# Shaping a minibinder against TsaE

The starting design is a 75-residue minibinder that lays its first strand alongside a strand of the target and rests its second helix on a neighbouring loop. The target is the tRNA threonylcarbamoyladenosine biosynthesis protein TsaE from Nocardiaceae, or possibly one domain of it.

Target: MTDHRMLTTVDDTEALGRELAGQLQAGDLVILDGPLGAGKTALTRGIAAGLGVEGRVSSPTFIIARQHRAGAHPGAVALVHVDAYRLGGDLDELDALDLDTDLDHAVVVVEWGLGVVEHLADRHLRVQLRREPESDVRTAEWEWIAAN

Starting design: PLRLADYPPLIRGKFVMRDPAGRLLHVYVVLNPDGDPDDDNDRYRVLAHEPGGPLIELDPDDAIFRFFVRIIANQ

Predicted starting complex, target first:
Amino acid sequence: MTDHRMLTTVDDTEALGRELAGQLQAGDLVILDGPLGAGKTALTRGIAAGLGVEGRVSSPTFIIARQHRAGAHPGAVALVHVDAYRLGGDLDELDALDLDTDLDHAVVVVEWGLGVVEHLADRHLRVQLRREPESDVRTAEWEWIAAN
Amino acid sequence: PLRLADYPPLIRGKFVMRDPAGRLLHVYVVLNPDGDPDDDNDRYRVLAHEPGGPLIELDPDDAIFRFFVRIIANQ
Repeated sequence: MTDHRMLTTVDDTEALGRELAGQLQAGDLVILDGPLGAGKTALTRGIAAGLGVEGRVSSPTFIIARQHRAGAHPGAVALVHVDAYRLGGDLDELDALDLDTDLDHAVVVVEWGLGVVEHLADRHLRVQLRREPESDVRTAEWEWIAAN
Repeated sequence: PLRLADYPPLIRGKFVMRDPAGRLLHVYVVLNPDGDPDDDNDRYRVLAHEPGGPLIELDPDDAIFRFFVRIIANQ
């Protein structure tokens, strides 16, 4: 079942991320797909806040992956944030990140991960973000995808 | 030789970056328990390695050191 939502502001995108975090636990893979400026990093900030992680989520161009430790709150979950665009499709470099090890204890969120990282988990949450033409409005569609 | 196994409770941040030469670099910001808590360049150490390469410690004057210590100190 595919869910969808209209996102009028960046705060709406972050609020959706907090909501999605309620469906996530260590071992879960989240794949964020969408064009530049569609809100992938803002959604990741929302997910991180909902998981209760330490540290600020940002996307400096030279950082490919960052681990965020679980915060002090009961039930906080660690997050690993990856931008796969910055690997340029190099599968050896993807393997060097050791993301399968990270899934043992964290939620792994991969921006630009569609077609690249699905093999890492038995299921993943796919989130597709779109920008509306001539508008600052975004839309999101999301669905749990099981591996065959 | 330096080993990450000697630092586990002291690790405050772990990152993978692309360095200016285009290579992957694994970067760890670790707490220096004997360091001056009022001097970020002494409070933290920064360790790094290429995949499969040796772990090295970065100098506080290194731009990578300064960048990642700033991230950890401000969280």

All structures here are computed, and every verdict on binding comes from a prediction rather than a measurement.

The binder's Lys14, Val16 and Arg18 form backbone hydrogen bonds along the target stretch from Phe62 to Gln67. Arg18 also makes a salt bridge to the target's helical Glu93. On the binder's second helix, Phe67 and Phe68 meet the target's Phe62 and Ile63. Each trial alters the best design so far, called the baseline.

## The paired strand and the second helix

Trial 1 is K14R/F68Y. The binder's Lys14 pairs with the target's Gln67, and its Phe68 lies against the target's Ile63. Predicted affinity falls, and the variant cannot be placed with confidence. A hydroxyl may be unwelcome beside a hydrocarbon side chain, but either change could be responsible.

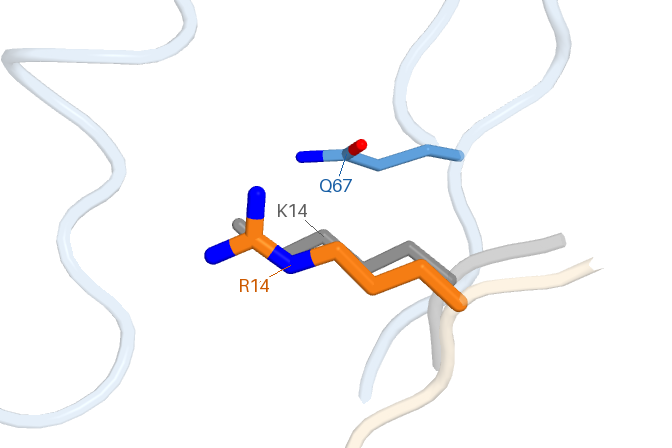
K14R beside the target's Gln67, with the old side chain in gray, the new one in orange and the target in blue. In every panel, a dashed line is a polar contact in that particular model; the text follows the consensus of the predictions, so the two can differ.

Trial 2, F67D, replaces a binder ring that touches the target's Phe62. The result is a large predicted gain, and this design becomes the baseline. Asp67 still touches that target residue, which now also meets the binder's Phe68 and Ile71, while the binder's Phe15 reaches the target's Ile63. The smaller side chain probably lets its hydrophobic neighbours settle against the loop.

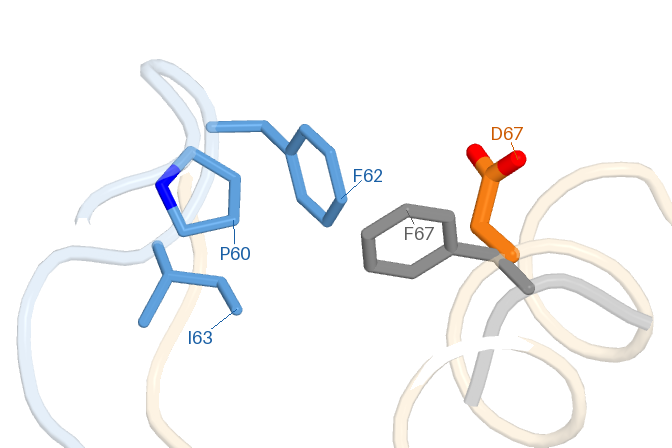
F67D with the target's Pro60, Phe62 and Ile63.

Trial 3, D67M/I71Y, alters two binder residues in contact with the target's Phe62. It brings a predicted loss. Met67 keeps its contact, and Tyr71 spreads across the target's Pro60, Phe62 and Ile63, hydrogen bonding to Ser58 and Arg66. However, the binder's Met17 and Arg18 let go of the target's Phe62, and Arg18 also leaves Ile64. Added bulk on the helix may come at the strand's expense.

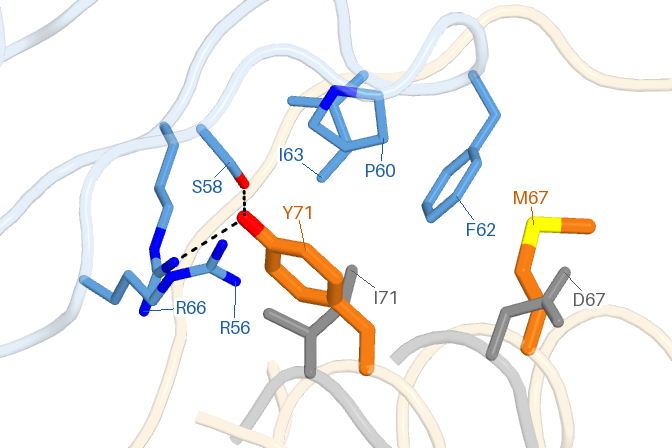
D67M/I71Y with the target's Arg56, Ser58, Pro60, Phe62, Ile63 and Arg66.

In trial 4, K14R/D61S, the binder's Lys14 partners the target's Gln67, while its loop residue Asp61 has no steady contact. Predicted affinity drops. Arg14 adds a hydrogen bond to the target's Gln67 and a salt bridge to Asp102, but the target's Phe62 loses contacts with the binder's Met17, Arg18 and Ile71. New polar bonds apparently do not offset a looser fit at the loop.

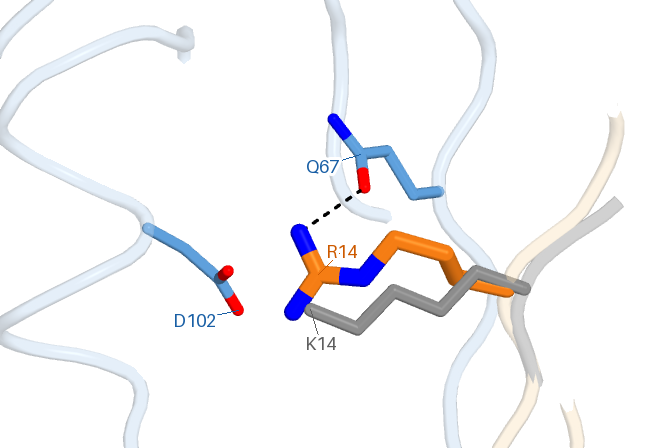
K14R with the target's Gln67 and Asp102.

Trial 5 makes the single change I71F, where the binder's isoleucine touches the target's Phe62. Predicted affinity falls steeply, and no reliable pose emerges. A rigid ring seems a poor substitute for the compact, branched side chain, in keeping with the earlier tyrosine variant.

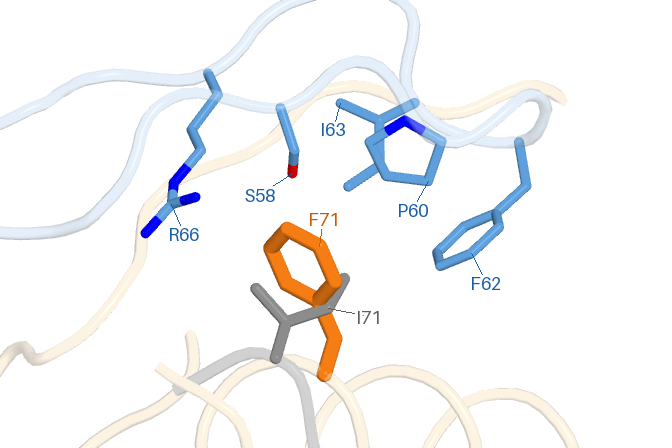
I71F with the target's Ser58, Pro60, Phe62, Ile63 and Arg66.

Trial 6 is M17L/I72Y. The binder's Met17 rests on the target's Phe62, and its Ile72 only grazes the target's Arg66. A large predicted loss follows, with the placement uncertain. Leucine may lack the reach of methionine, or tyrosine may crowd the helix. The baseline still carries only F67D.

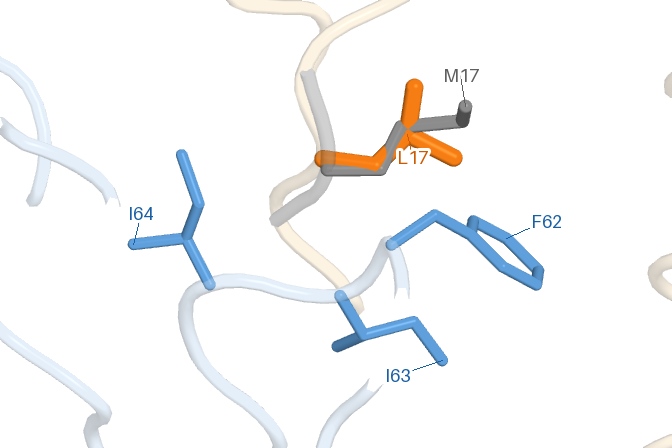
M17L with the target's Phe62, Ile63 and Ile64.

## The ends of the first strand and the adjoining sheet

Trial 7, K14L/R18L, removes two positive charges from the binder. Lys14 pairs with the target's Gln67, while Arg18 touches the target's Phe62 and Ile64, bonds to the backbone of Arg86 and forms the salt bridge with Glu93. Predicted affinity declines. Both leucines preserve the backbone pairing, but the links to the target's Arg86 and Glu93 disappear, a plausible source of the loss.

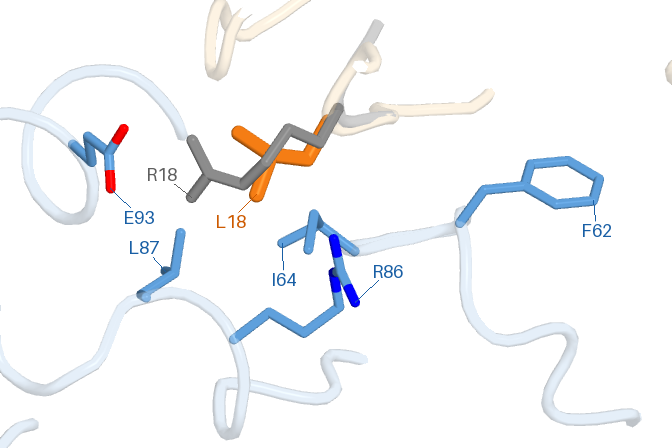
R18L with the target's Phe62, Ile64, Arg86, Leu87 and Glu93.

Trial 8 is R12K/I72D. The binder's Arg12 sits near a like charge, the target's Arg69, and its Ile72 brushes the target's Arg66. The predicted loss is large, and the model finds no dependable arrangement. Lysine keeps the positive charge, while aspartate replaces a hydrophobic residue that may support the binder's fold. Their effects cannot be separated.

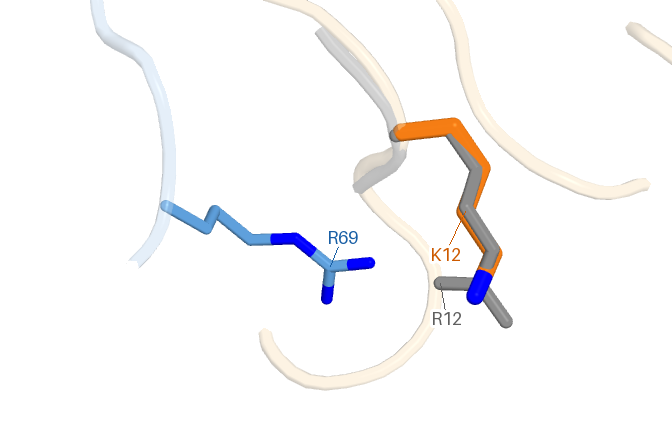
R12K near the target's Arg69, with the variant overlaid on the earlier design's pose.

In trial 9, H26K/F68L, the binder's second-strand His26 hydrogen bonds to the backbone of the target's Ala96, and its Phe68 touches the target's Phe62 and Ile63. Predicted affinity rises, and both changes enter the baseline. Lys26 keeps the hydrogen bond and adds a salt bridge to the target's Asp98. Leu68 only skims the loop, and the binder's Arg18 loses its backbone bond to the target's Phe62. The new charge pair is a likely contributor, although leucine may also relieve crowding.

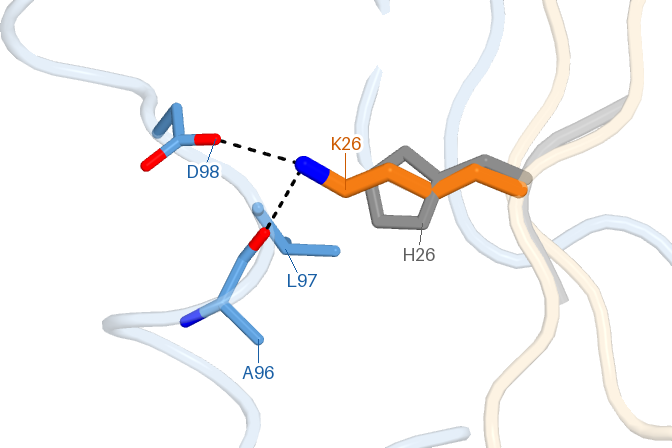
H26K with the target's Ala96, Leu97 and Asp98.

Trial 10, R12L/L24A, changes the binder's arginine near the target's Arg69 and its leucine against the target's Glu93. The outcome is a large predicted loss, without a trustworthy pose. Removing a like charge ought to help, so alanine may leave a gap beside the target helix, though Arg12 could have a role the contacts do not show.

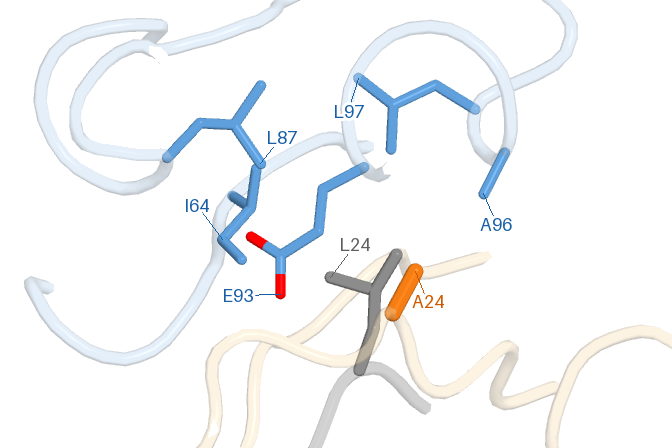
L24A with the target's Ile64, Leu87, Glu93, Ala96 and Leu97, the variant superimposed on the earlier design's pose.

## The periphery and the face toward the target loop

Trial 11, D19N/D59A, neutralizes two binder aspartates, neither in steady contact with the target. There is a predicted gain, and the pair joins the baseline. The new residues make no steady contacts either, so the interface offers no direct explanation. Less negative charge might suit a target with acidic residues near the site.

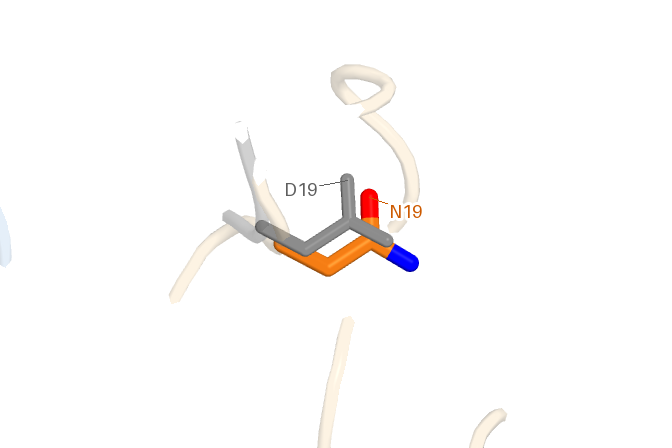
D19N, with no target residue close enough to be drawn.

Trial 12 is M17W/I71H, at two binder positions that touch the target's Phe62. Predicted affinity falls sharply, leaving the pose in doubt. Both changes put rings where aliphatic side chains stood, and the space around this loop may not accommodate them.

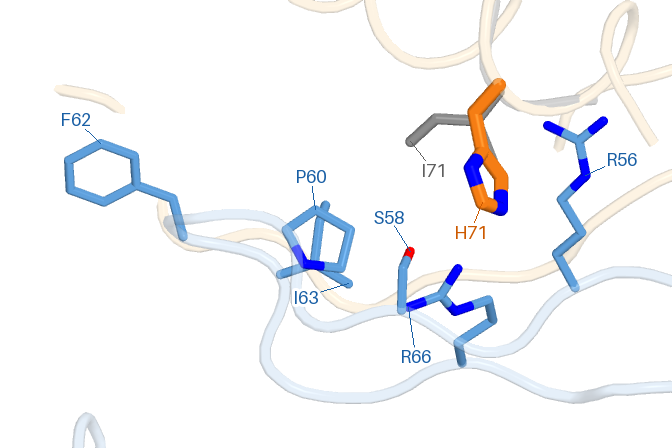
I71H with the target's Arg56, Ser58, Pro60, Phe62, Ile63 and Arg66.

In trial 13, F15I/L68S, the binder's Phe15 lies against the target's Ile63 and Arg66, and its Leu68 lightly touches the target's Phe62 and Ile63. This gives a large predicted loss and no secure placement. Both replacements are smaller and serine is polar, so together they probably thin the hydrophobic cover over the target's Ile63.

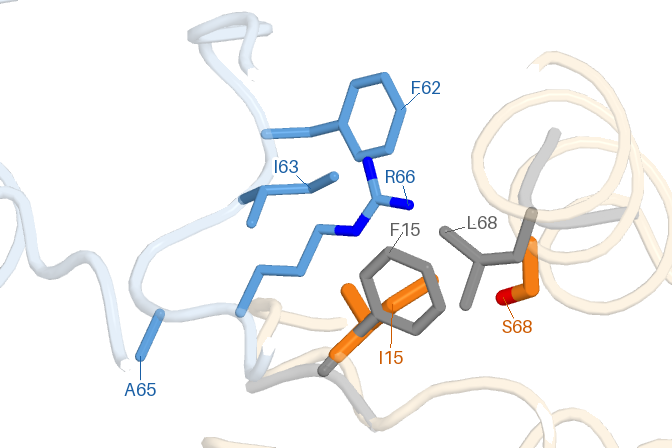
F15I/L68S with the target's Phe62, Ile63, Ala65 and Arg66, the variant laid over the earlier design's pose.

## The face toward the target helix

Trial 14, R18E/L24R, changes both binder residues that meet the target's Glu93, the arginine through a salt bridge and the leucine by close contact. Predicted affinity plunges, and the docking is uncertain. Glu18 would face a like charge, and Arg24 would bring a charge into a largely hydrophobic patch. Either could disrupt the fit.

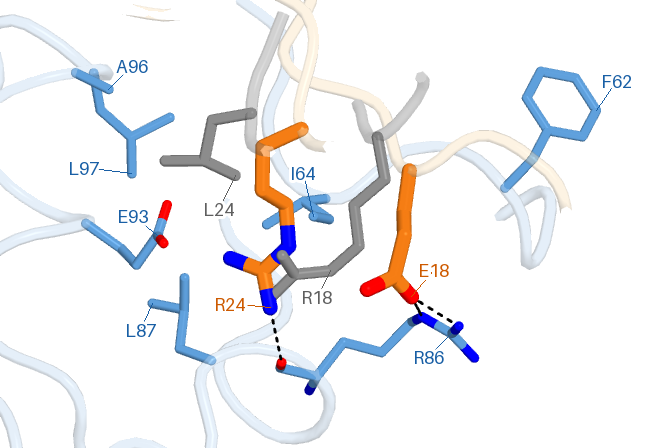
R18E/L24R with the target's Phe62, Ile64, Arg86, Leu87, Glu93, Ala96 and Leu97.

Trial 15, L24F, changes only the binder's leucine beside the target's Glu93. A predicted loss results. Phe24 touches more of the target, adding Ile64, Leu87, Ala96 and Leu97, and the binder's Leu68 sits closer to the target loop. Meanwhile, the hydrogen bond from the binder's Arg18 shifts from the backbone of the target's Arg86 to that of Leu87. The ring may displace its neighbours, so broader contact need not mean a better fit.

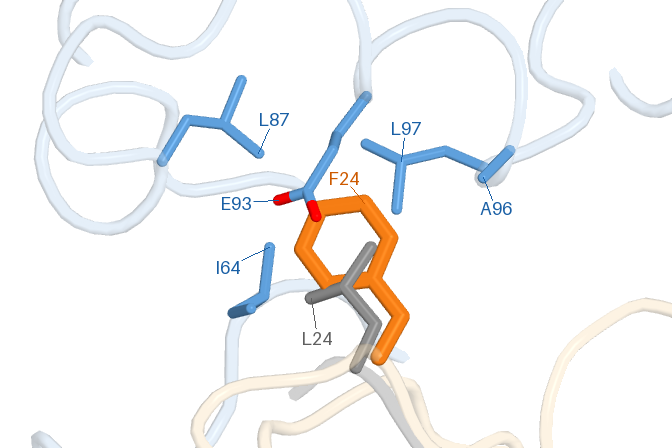
L24F with the target's Ile64, Leu87, Glu93, Ala96 and Leu97.

Trial 16 is P8E/L24I. The binder's Pro8, in the first helix, has no steady target contact, and its Leu24 adjoins the target's Glu93. Predicted affinity rises, and both changes are kept. Ile24 holds the same contact and Glu8 makes no steady one, so the contacts do not explain the gain. Isoleucine favors strands and glutamate favors helices, so either might steady the binder's fold.

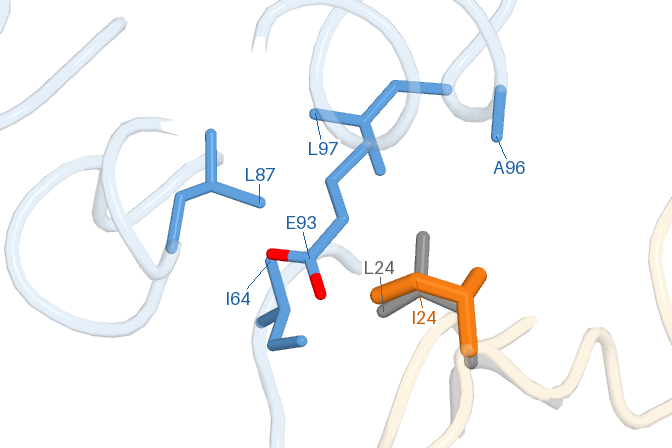
L24I with the target's Ile64, Leu87, Glu93, Ala96 and Leu97.

## What the target wants

The best design carries P8E/D19N/L24I/H26K/D59A/F67D/F68L. Its interface is modelled with confidence, and its predicted affinity is far above that of the starting design.

Final design: PLRLADYEPLIRGKFVMRNPAGRILKVYVVLNPDGDPDDDNDRYRVLAHEPGGPLIELAPDDAIFRDLVRIIANQ

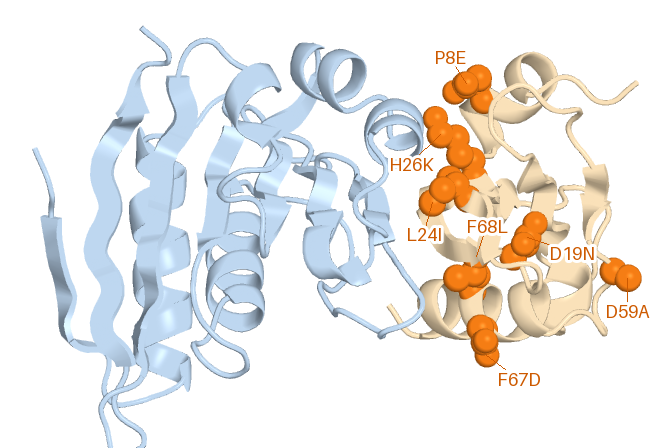
The whole final complex, with the target in pale blue, the binder in pale orange and the side chains that differ from the start as orange spheres.

The predictions favor a binder strand that pairs through Lys14 and Val16 with the target's Gln67, Ala65 and Ile64. Around the target's Phe62 and Ile63, they favor a close hydrophobic fit from the binder's Phe15, Met17 and Ile71, with leucine tolerated at 68. The clearest single gain comes from a small aspartate in place of phenylalanine at binder position 67.

Toward the target helix, the favored binder has positive side chains at 18 and 26, facing the target's Glu93 and Asp98, and a medium-sized aliphatic residue at 24. Fewer acidic residues on its periphery may also help.

The predictions argue against rings at binder positions 24 and 71. With less certainty, because these changes came in pairs, they also disfavor removing the positive charge at 18, replacing Met17, and shrinking the hydrophobic residues at 15 and 24 or making 68 polar. Extra contacts are best avoided when they loosen the fit around the target's Phe62.